The target is the putative addiction module antidote protein from a Dependentiae bacterium.

Target sequence: MTRKKRAYRNLQELIADNVQDPQEAAAYLKAALEDEDERVFLLALRDVLEARGGGISDLAQSTGLNKQNLYRMLSKKGNPRLTSLKMVLHSIGFEMDIKPLKK

Starting minibinder sequence: HFNLLPVVRVAGAKIGLSDDSIAIIYQIMAEYGVSDPKKAKEYAKILVAAAKEEEKKIAGYSEEEKEAYIDEKVRKELEELMQ

Computed backbone of the complex, before any changes:
Amino acid sequence: MTRKKRAYRNLQELIADNVQDPQEAAAYLKAALEDEDERVFLLALRDVLEARGGGISDLAQSTGLNKQNLYRMLSKKGNPRLTSLKMVLHSIGFEMDIKPLKK
Amino acid sequence: HFNLLPVVRVAGAKIGLSDDSIAIIYQIMAEYGVSDPKKAKEYAKILVAAAKEEEKKIAGYSEEEKEAYIDEKVRKELEELMQ
Repeated sequence: MTRKKRAYRNLQELIADNVQDPQEAAAYLKAALEDEDERVFLLALRDVLEARGGGISDLAQSTGLNKQNLYRMLSKKGNPRLTSLKMVLHSIGFEMDIKPLKK
Repeated sequence: HFNLLPVVRVAGAKIGLSDDSIAIIYQIMAEYGVSDPKKAKEYAKILVAAAKEEEKKIAGYSEEEKEAYIDEKVRKELEELMQ
């Protein structure tokens, strides 16, 4: 019997599996943050948010934030305020930490 | 434990590679045991570029044909890189 119709899992399934473990989710976000293009990090945040079962709609409900503002904030043109970014990170189980640069 | 997925996801997203091709590249790299962070970043950059060029050539193909061509292109490129 041959079953090559689903030889590869789709990207969203892979991301969901990848970011369930907090340490792996942190590594996911960290890799994206290393890129100089901040929009890459916004993409990674959206990936993790979607994988945790609710995406932007659930975030809006749980935080009381306006759904349209969240959508815009996490889009390709987004430039989130620091307070909003902290709230998004907290909602997915993370907090910001400041580390000295290595030489 | 090194996390390979974001390396491929980020590399592909920067050049507009499709989600399907990103997923294929990640799974092939994982199958081949790519685990060194520096090599993973290097290989991902090369493989996503190769897949993007392939996508242009096969734009009119069926979904099954696209998958097969991307699979073949990526495996060939990765095997050459790992020699």

All structures and binding outcomes described here were computed, not measured.

## Candidate 1: R9M+I22W

Incorporating R9M+I22W was predicted to reduce affinity sharply. In helix 1, binder R9 had lain against target L11 and L43 and formed a salt bridge with D47. Methionine turned toward target Y28, A32 and V40, and binder N3 lost its hydrogen bond to target N18. In helix 2, tryptophan met target L11 as isoleucine had. The lost charge pair seemed the likeliest cause, though the mutations were not separated. The starting design remained the parent.

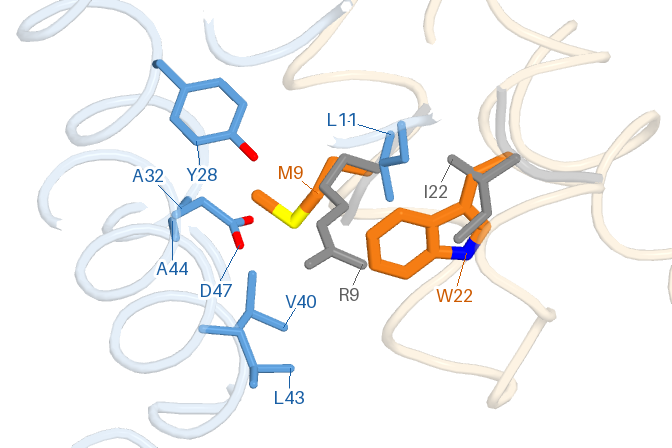
R9M+I22W, with old side chains in gray, new ones in orange and target residues, including L11, Y28 and D47, in blue. Here and below, any dashes link polar atoms that lie close in one sampled model; only those that persist from model to model count as bonds in the text.

## Candidate 2: N3S+V10I

Introduced into the binder, N3S+V10I improved the predicted affinity. In the N-terminal loop, serine gave up asparagine's hydrogen bond to target N18, while binder H1 gained one to target E24. In helix 1, isoleucine kept valine's contacts with target A32 and V40, perhaps filling that hydrophobic patch more fully. Neither mutation could be credited alone, and both were carried into the new parent.

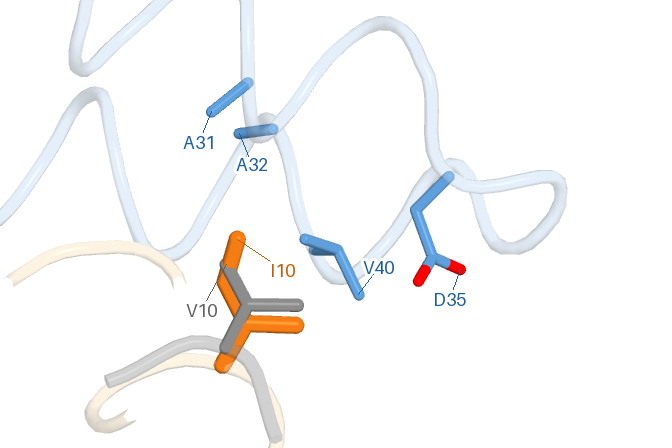
V10I beside target A31, A32, D35 and V40.

## Candidate 3: Y69K

With Y69K, modelled binding held steady. Neither side chain at this helix 4 position made lasting contact with the target, which probably explained the indifference. The parent was kept.

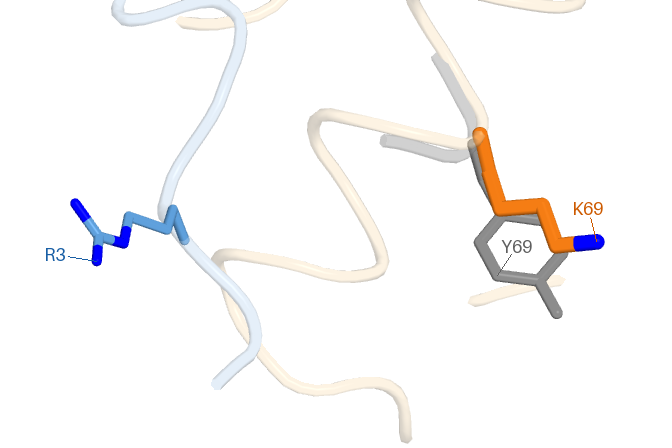
Y69K with target R3.

## Candidate 4: D19N+E64K

D19N+E64K tended to leave predicted binding alone and was not adopted. In helix 2, asparagine rested on target L11 as aspartate had, suggesting that the charge was dispensable. In helix 4, lysine lost the contact between binder E64 and target K5, at no apparent net cost.

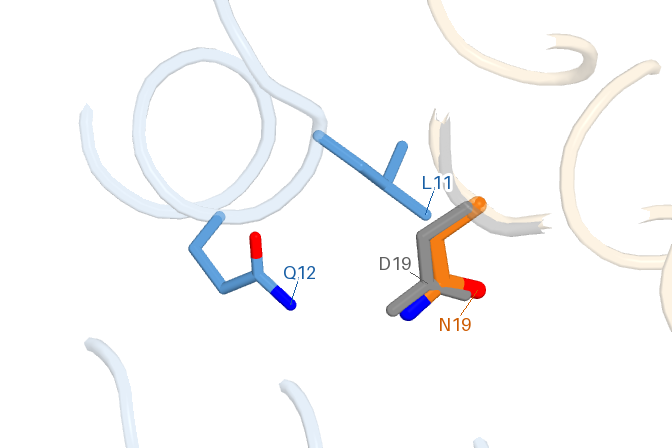
D19N near target L11 and Q12.

## Candidate 5: D19A+D71N

When D19A+D71N was applied, binding was expected to persist unchanged, so the parent stayed. Even alanine at position 19 reached target L11, and the helix 4 asparagine preserved aspartate's packing and hydrogen bond with target Y8, as an amide readily can. Binder E64 gained a salt bridge to target K4 without evident benefit.

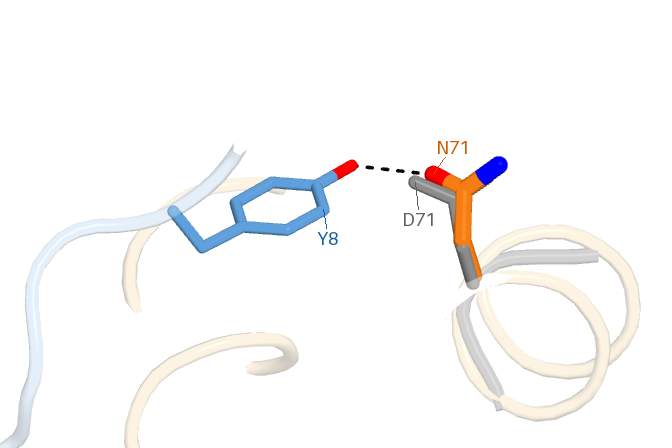
D71N beside target Y8.

## Candidate 6: E67Q

For the binder carrying E67Q, the computed association was on par with the parent's. Glutamine in helix 4 still leaned on target Y8 and added a hydrogen bond to the backbone of target R6. Such a bond may do little more than replace one to water. The mutation was not retained.

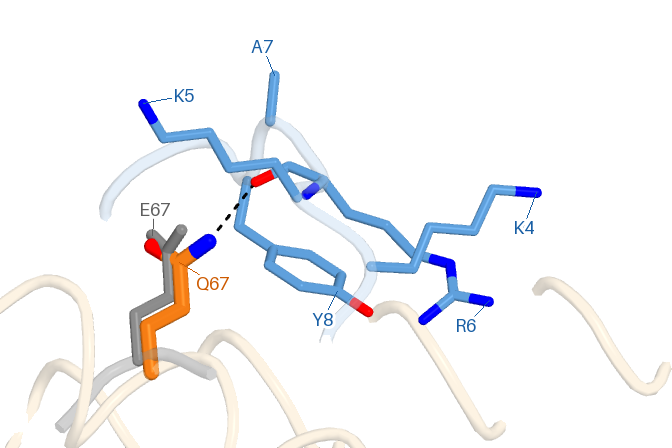
E67Q along target K4, K5, R6, A7 and Y8.

## Candidate 7: Y69R

Incorporating Y69R did not alter the predicted affinity, and the parent stood. Like lysine before it, arginine found no stable partner on the target. The salt bridge from binder E64 to target K4 reappeared, again bringing no clear advantage.

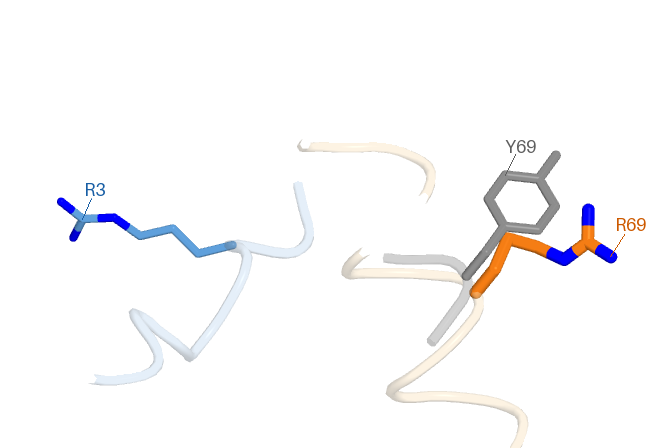
Y69R with target R3.

## Candidate 8: P6W

Introduced into helix 1, P6W gave a higher predicted affinity. Proline had touched target Y28 and A31. Tryptophan spread across target I15, N18, V19, E24 and Y28, with hydrogen bonding to both the backbone and side chain of E24. The indole plausibly suited this site by covering hydrophobic surface while offering a donor at its polar edge.

The neighbours adjusted too: binder R9 and I10 gained contact with target Y28, and binder H1 with target A27, while binder L5 let go of target I15 and Y28. This candidate became the parent.

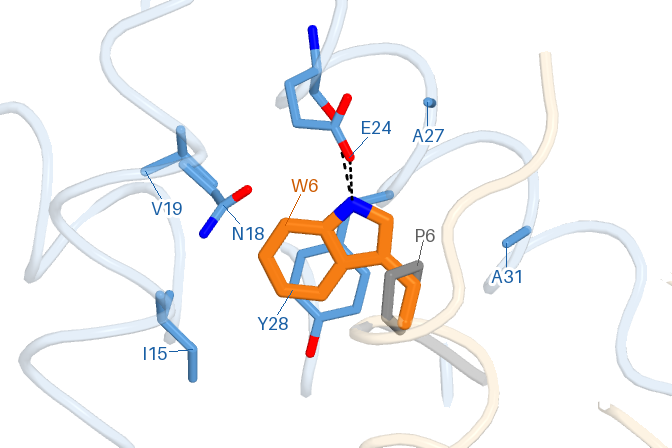
P6W among target I15, N18, V19, E24, Y28 and A31.

## Candidate 9: L5F+Q27F

With L5F+Q27F, predicted binding weakened, and the pair was dropped. The helix 1 phenylalanine added target L11 and I15 to leucine's contacts with L14 and N18. The helix 2 phenylalanine kept glutamine's packing but could not make its hydrogen bond to the backbone of target R9. Binder A23 and Y26 also came away from target N10, L11 and L14, so the rings may have crowded helix 2 off the surface.

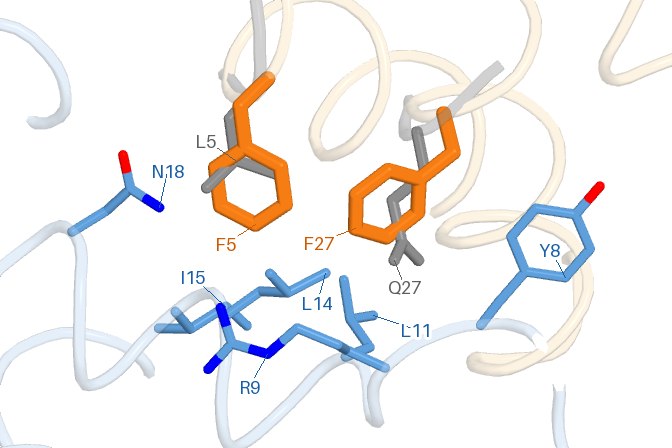
L5F+Q27F with target Y8, R9, L11, L14, I15 and N18.

## Candidate 10: H1F+I10Q

H1F+I10Q worsened modelled binding greatly and was discarded. At the N terminus, phenylalanine exchanged histidine's contacts with target E24 and A27 for K30. Glutamine at position 10 hydrogen-bonded to target D35 and kept V40, but abandoned Y28, A31 and A32. The binder shifted on the target, and its W6 lost target I15, N18 and V19. A polar amide probably suited the hydrophobic patch poorly, though H1F may have contributed.

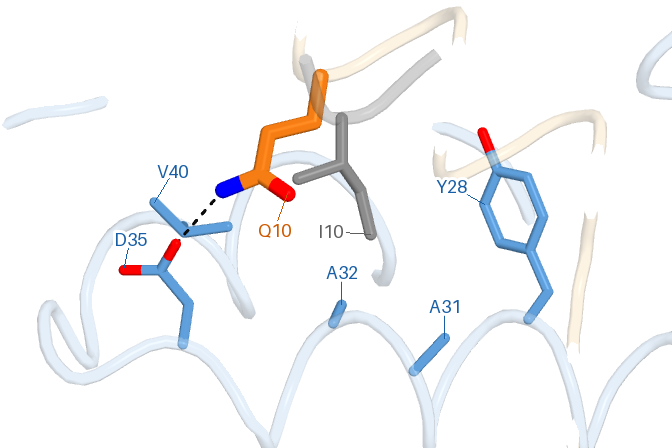
I10Q with target Y28, A31, A32, D35 and V40.

## Candidate 11: L5V+Q27E

When L5V+Q27E was applied, the predicted hold on the target stayed about the same. The shorter valine lost target L14 and only grazed N18. Glutamate stayed on target Y8, left L14, and replaced the backbone hydrogen bond to target R9 with a salt bridge. Either the charge pair offset the losses or those contacts mattered little. The parent was unchanged.

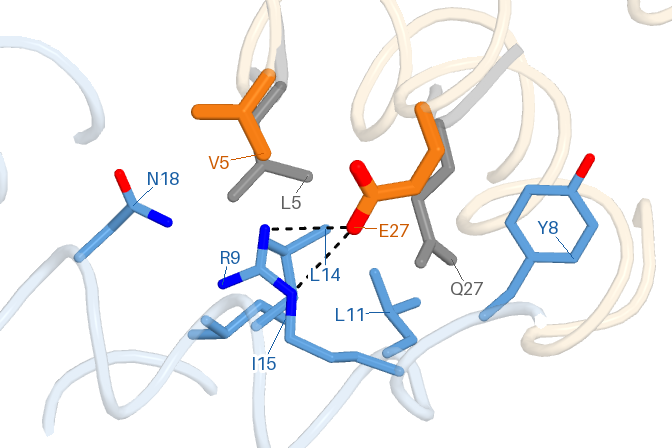
L5V+Q27E near target Y8, R9, L14 and N18.

## Candidate 12: S3N+W6L

For the binder carrying S3N+W6L, association was predicted to be less favorable than for the parent, which was kept. Asparagine bonded to target N18 in place of serine's partner, E24. Leucine settled on target Y28, A31 and A32, giving up tryptophan's reach to I15, N18 and V19 and its bonds to E24. Binder H1 also released target E24 and A27. Given the earlier gain from P6W alone, removing the indole was the likely cause.

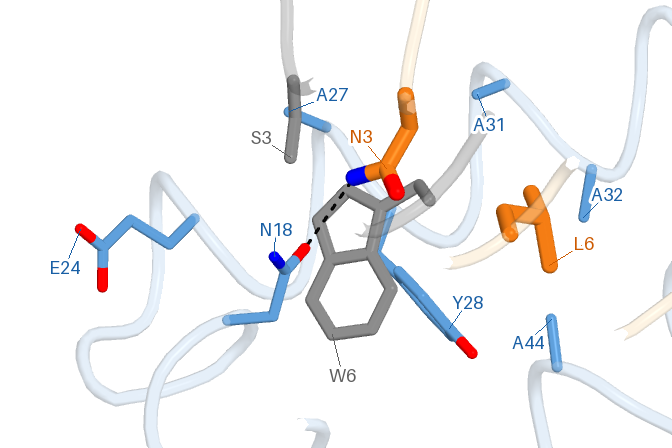
S3N+W6L with target N18, E24, Y28, A31 and A32.

## Candidate 13: R9M+E67V

Incorporating R9M+E67V cut the computed affinity severely, so neither mutation was kept. Methionine retained target L11, I15 and Y28 but lost L43 and the salt bridge to D47, while valine still touched target Y8. Binder K14 also slipped off target V40. With much of the packing at position 9 intact, the result pointed to arginine's charge and reach, although E67V could have added to the loss.

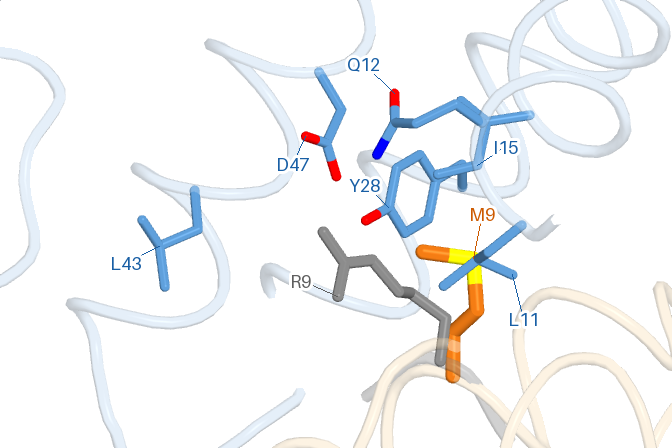
R9M among target L11, I15, Y28, L43 and D47.

## Candidate 14: S3H+I24V

Introduced together, S3H+I24V conserved the predicted affinity and left the parent in place. Histidine lay against target N18 and E24, moving the hydrogen bond from E24 to N18, while binder L5 lost touch with target N18. In helix 2, valine met target Y8 as isoleucine had. Both positions appeared to allow some latitude.

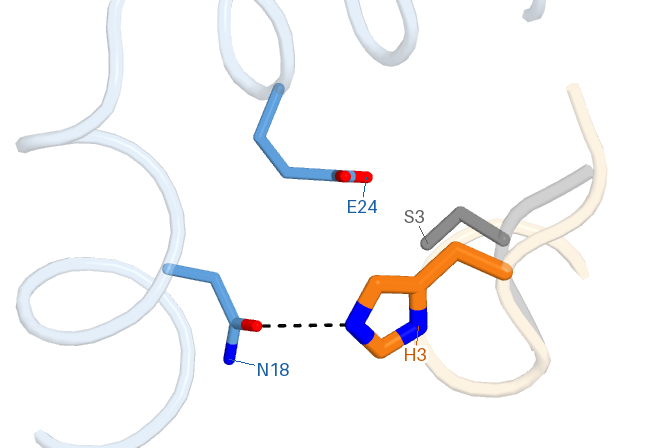
S3H beside target N18 and E24.

## Candidate 15: R9W+E65I

With R9W+E65I, modelled binding became far weaker, and the pair was rejected. Tryptophan touched target L11 and V40 but forfeited arginine's contacts with I15, Y28, L43 and D47. Binder W6 also lost its bond to the target E24 side chain. Position 65 in helix 4 had no persistent contact before or after, so the likelier reading was that aromatic bulk could not stand in for arginine.

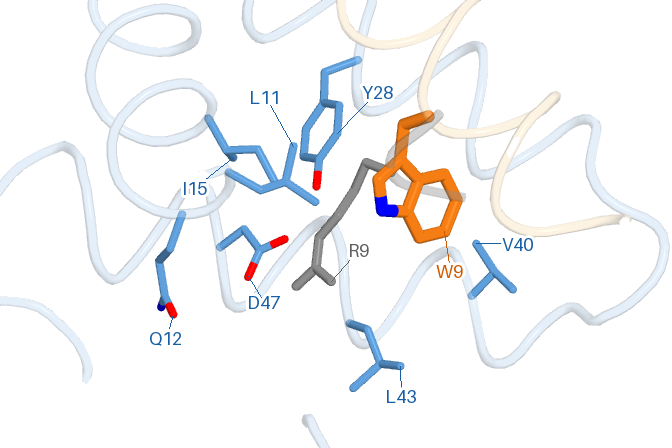
R9W with target L11, I15, Y28, V40, L43 and D47.

## Candidate 16: W6V+I10V

W6V+I10V made predicted binding much worse and went no further. Valine at position 6 reached only target Y28, A31 and A32, with no bonding to E24, and valine at position 10 held only target V40. Binder H1 lost its bond to target E24, and binder R9 its contact with target Y28. Shrinking side chains on adjacent turns probably left this face of helix 1 underfilled.

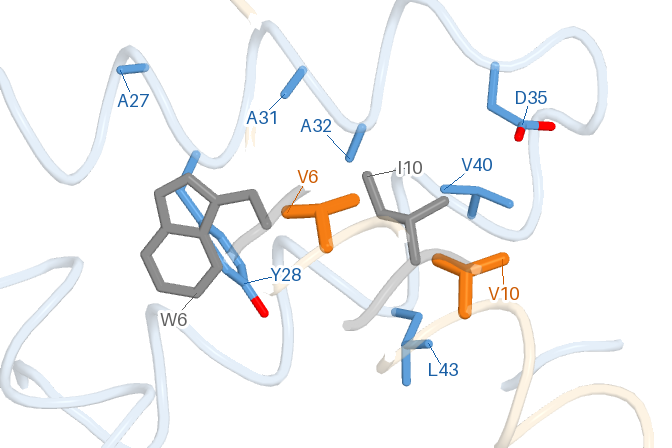
W6V+I10V facing target Y28, A31, A32 and V40.

## Candidate 17: A23V+Q27L

When A23V+Q27L was applied, the expected binding strength scarcely changed, and the parent remained. In helix 2, valine kept target L11 and traded N10 for Y8 and L14, while leucine retained only target Y8. Binder I28 and E67 lost their packing on that tyrosine, and binder D71 its hydrogen bond. Valine may have compensated, or these contacts and glutamine's backbone bond may have been worth little.

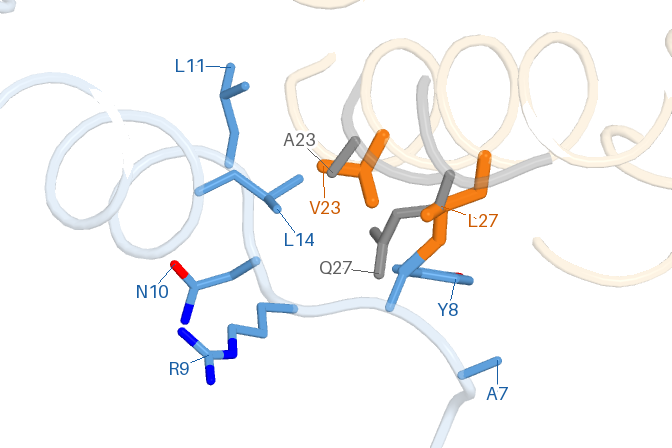
A23V+Q27L along target Y8, R9, N10, L11 and L14.

## Candidate 18: A13V+E67V

For the binder carrying A13V+E67V, the modelled association was disfavored relative to the parent, which was retained. In helix 1, valine pressed on target L43, which alanine had only brushed, and position 67 stayed on target Y8. Binder W6, however, moved from target I15 and N18 toward A31 and A32. Extra bulk at position 13 may have nudged the helix, but a cost from E67V could not be excluded.

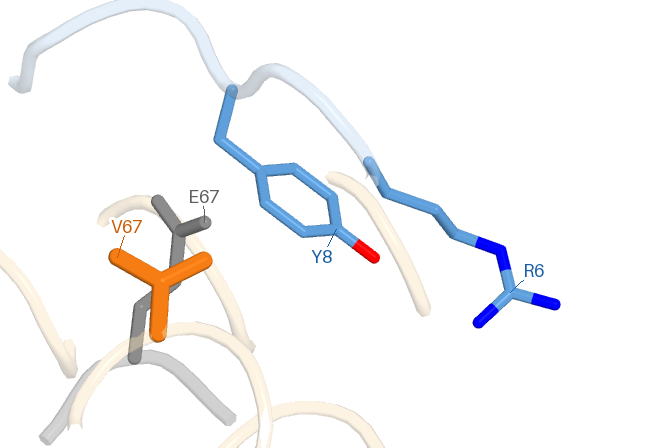
E67V near target R6 and Y8.

## Candidate 19: Q27E+D71Y

Incorporating Q27E+D71Y left the predicted affinity much as it was, and the pair was not taken up. Glutamate kept contact with target Y8 and a hydrogen bond to the backbone of target R9. Tyrosine at position 71 lost aspartate's hold on target Y8, and binder I28 and R75 disengaged from it too. This again suggested that the network around target Y8 contributed little.

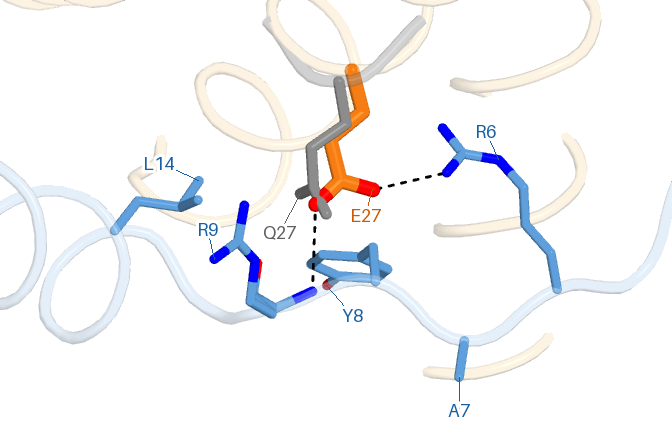
Q27E with target Y8, R9 and L14.

## The final design

The best design was candidate 8, which carried N3S+P6W+V10I and was predicted to bind far better than the starting design, with a confidently modelled interface.

Final sequence: HFSLLWVVRIAGAKIGLSDDSIAIIYQIMAEYGVSDPKKAKEYAKILVAAAKEEEKKIAGYSEEEKEAYIDEKVRKELEELMQ

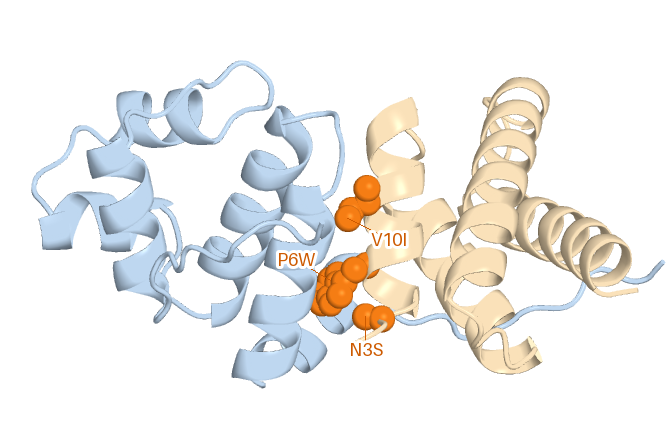
The final complex, with the target in pale blue, the binder in pale orange and the side chains changed by N3S+P6W+V10I as orange spheres.

## What this target wants

The predictions favored an interface carried by binder helix 1. Position 6 did best as tryptophan, spanning target I15, V19 and Y28 and bonding to E24; this was the only gain traced to a single mutation. Position 9 appeared to need arginine, whose aliphatic stem crossed hydrophobic surface to pair its charge with target D47. Position 10 fared best as isoleucine, against target Y28, A31, A32 and V40. The salt bridge from binder K14 to target D35 was never tested by mutation.

The models were more permissive at binder positions 3 and 69 and across much of helices 2 and 4, where extra polar contacts to the target's N-terminal segment brought no clear gain. The changes to avoid, all seen in paired mutations, were an uncharged residue at position 9, a smaller one at 6 and a polar one at 10, and more tentatively aromatic rings at both 5 and 27, added bulk at 13 or valine at 67.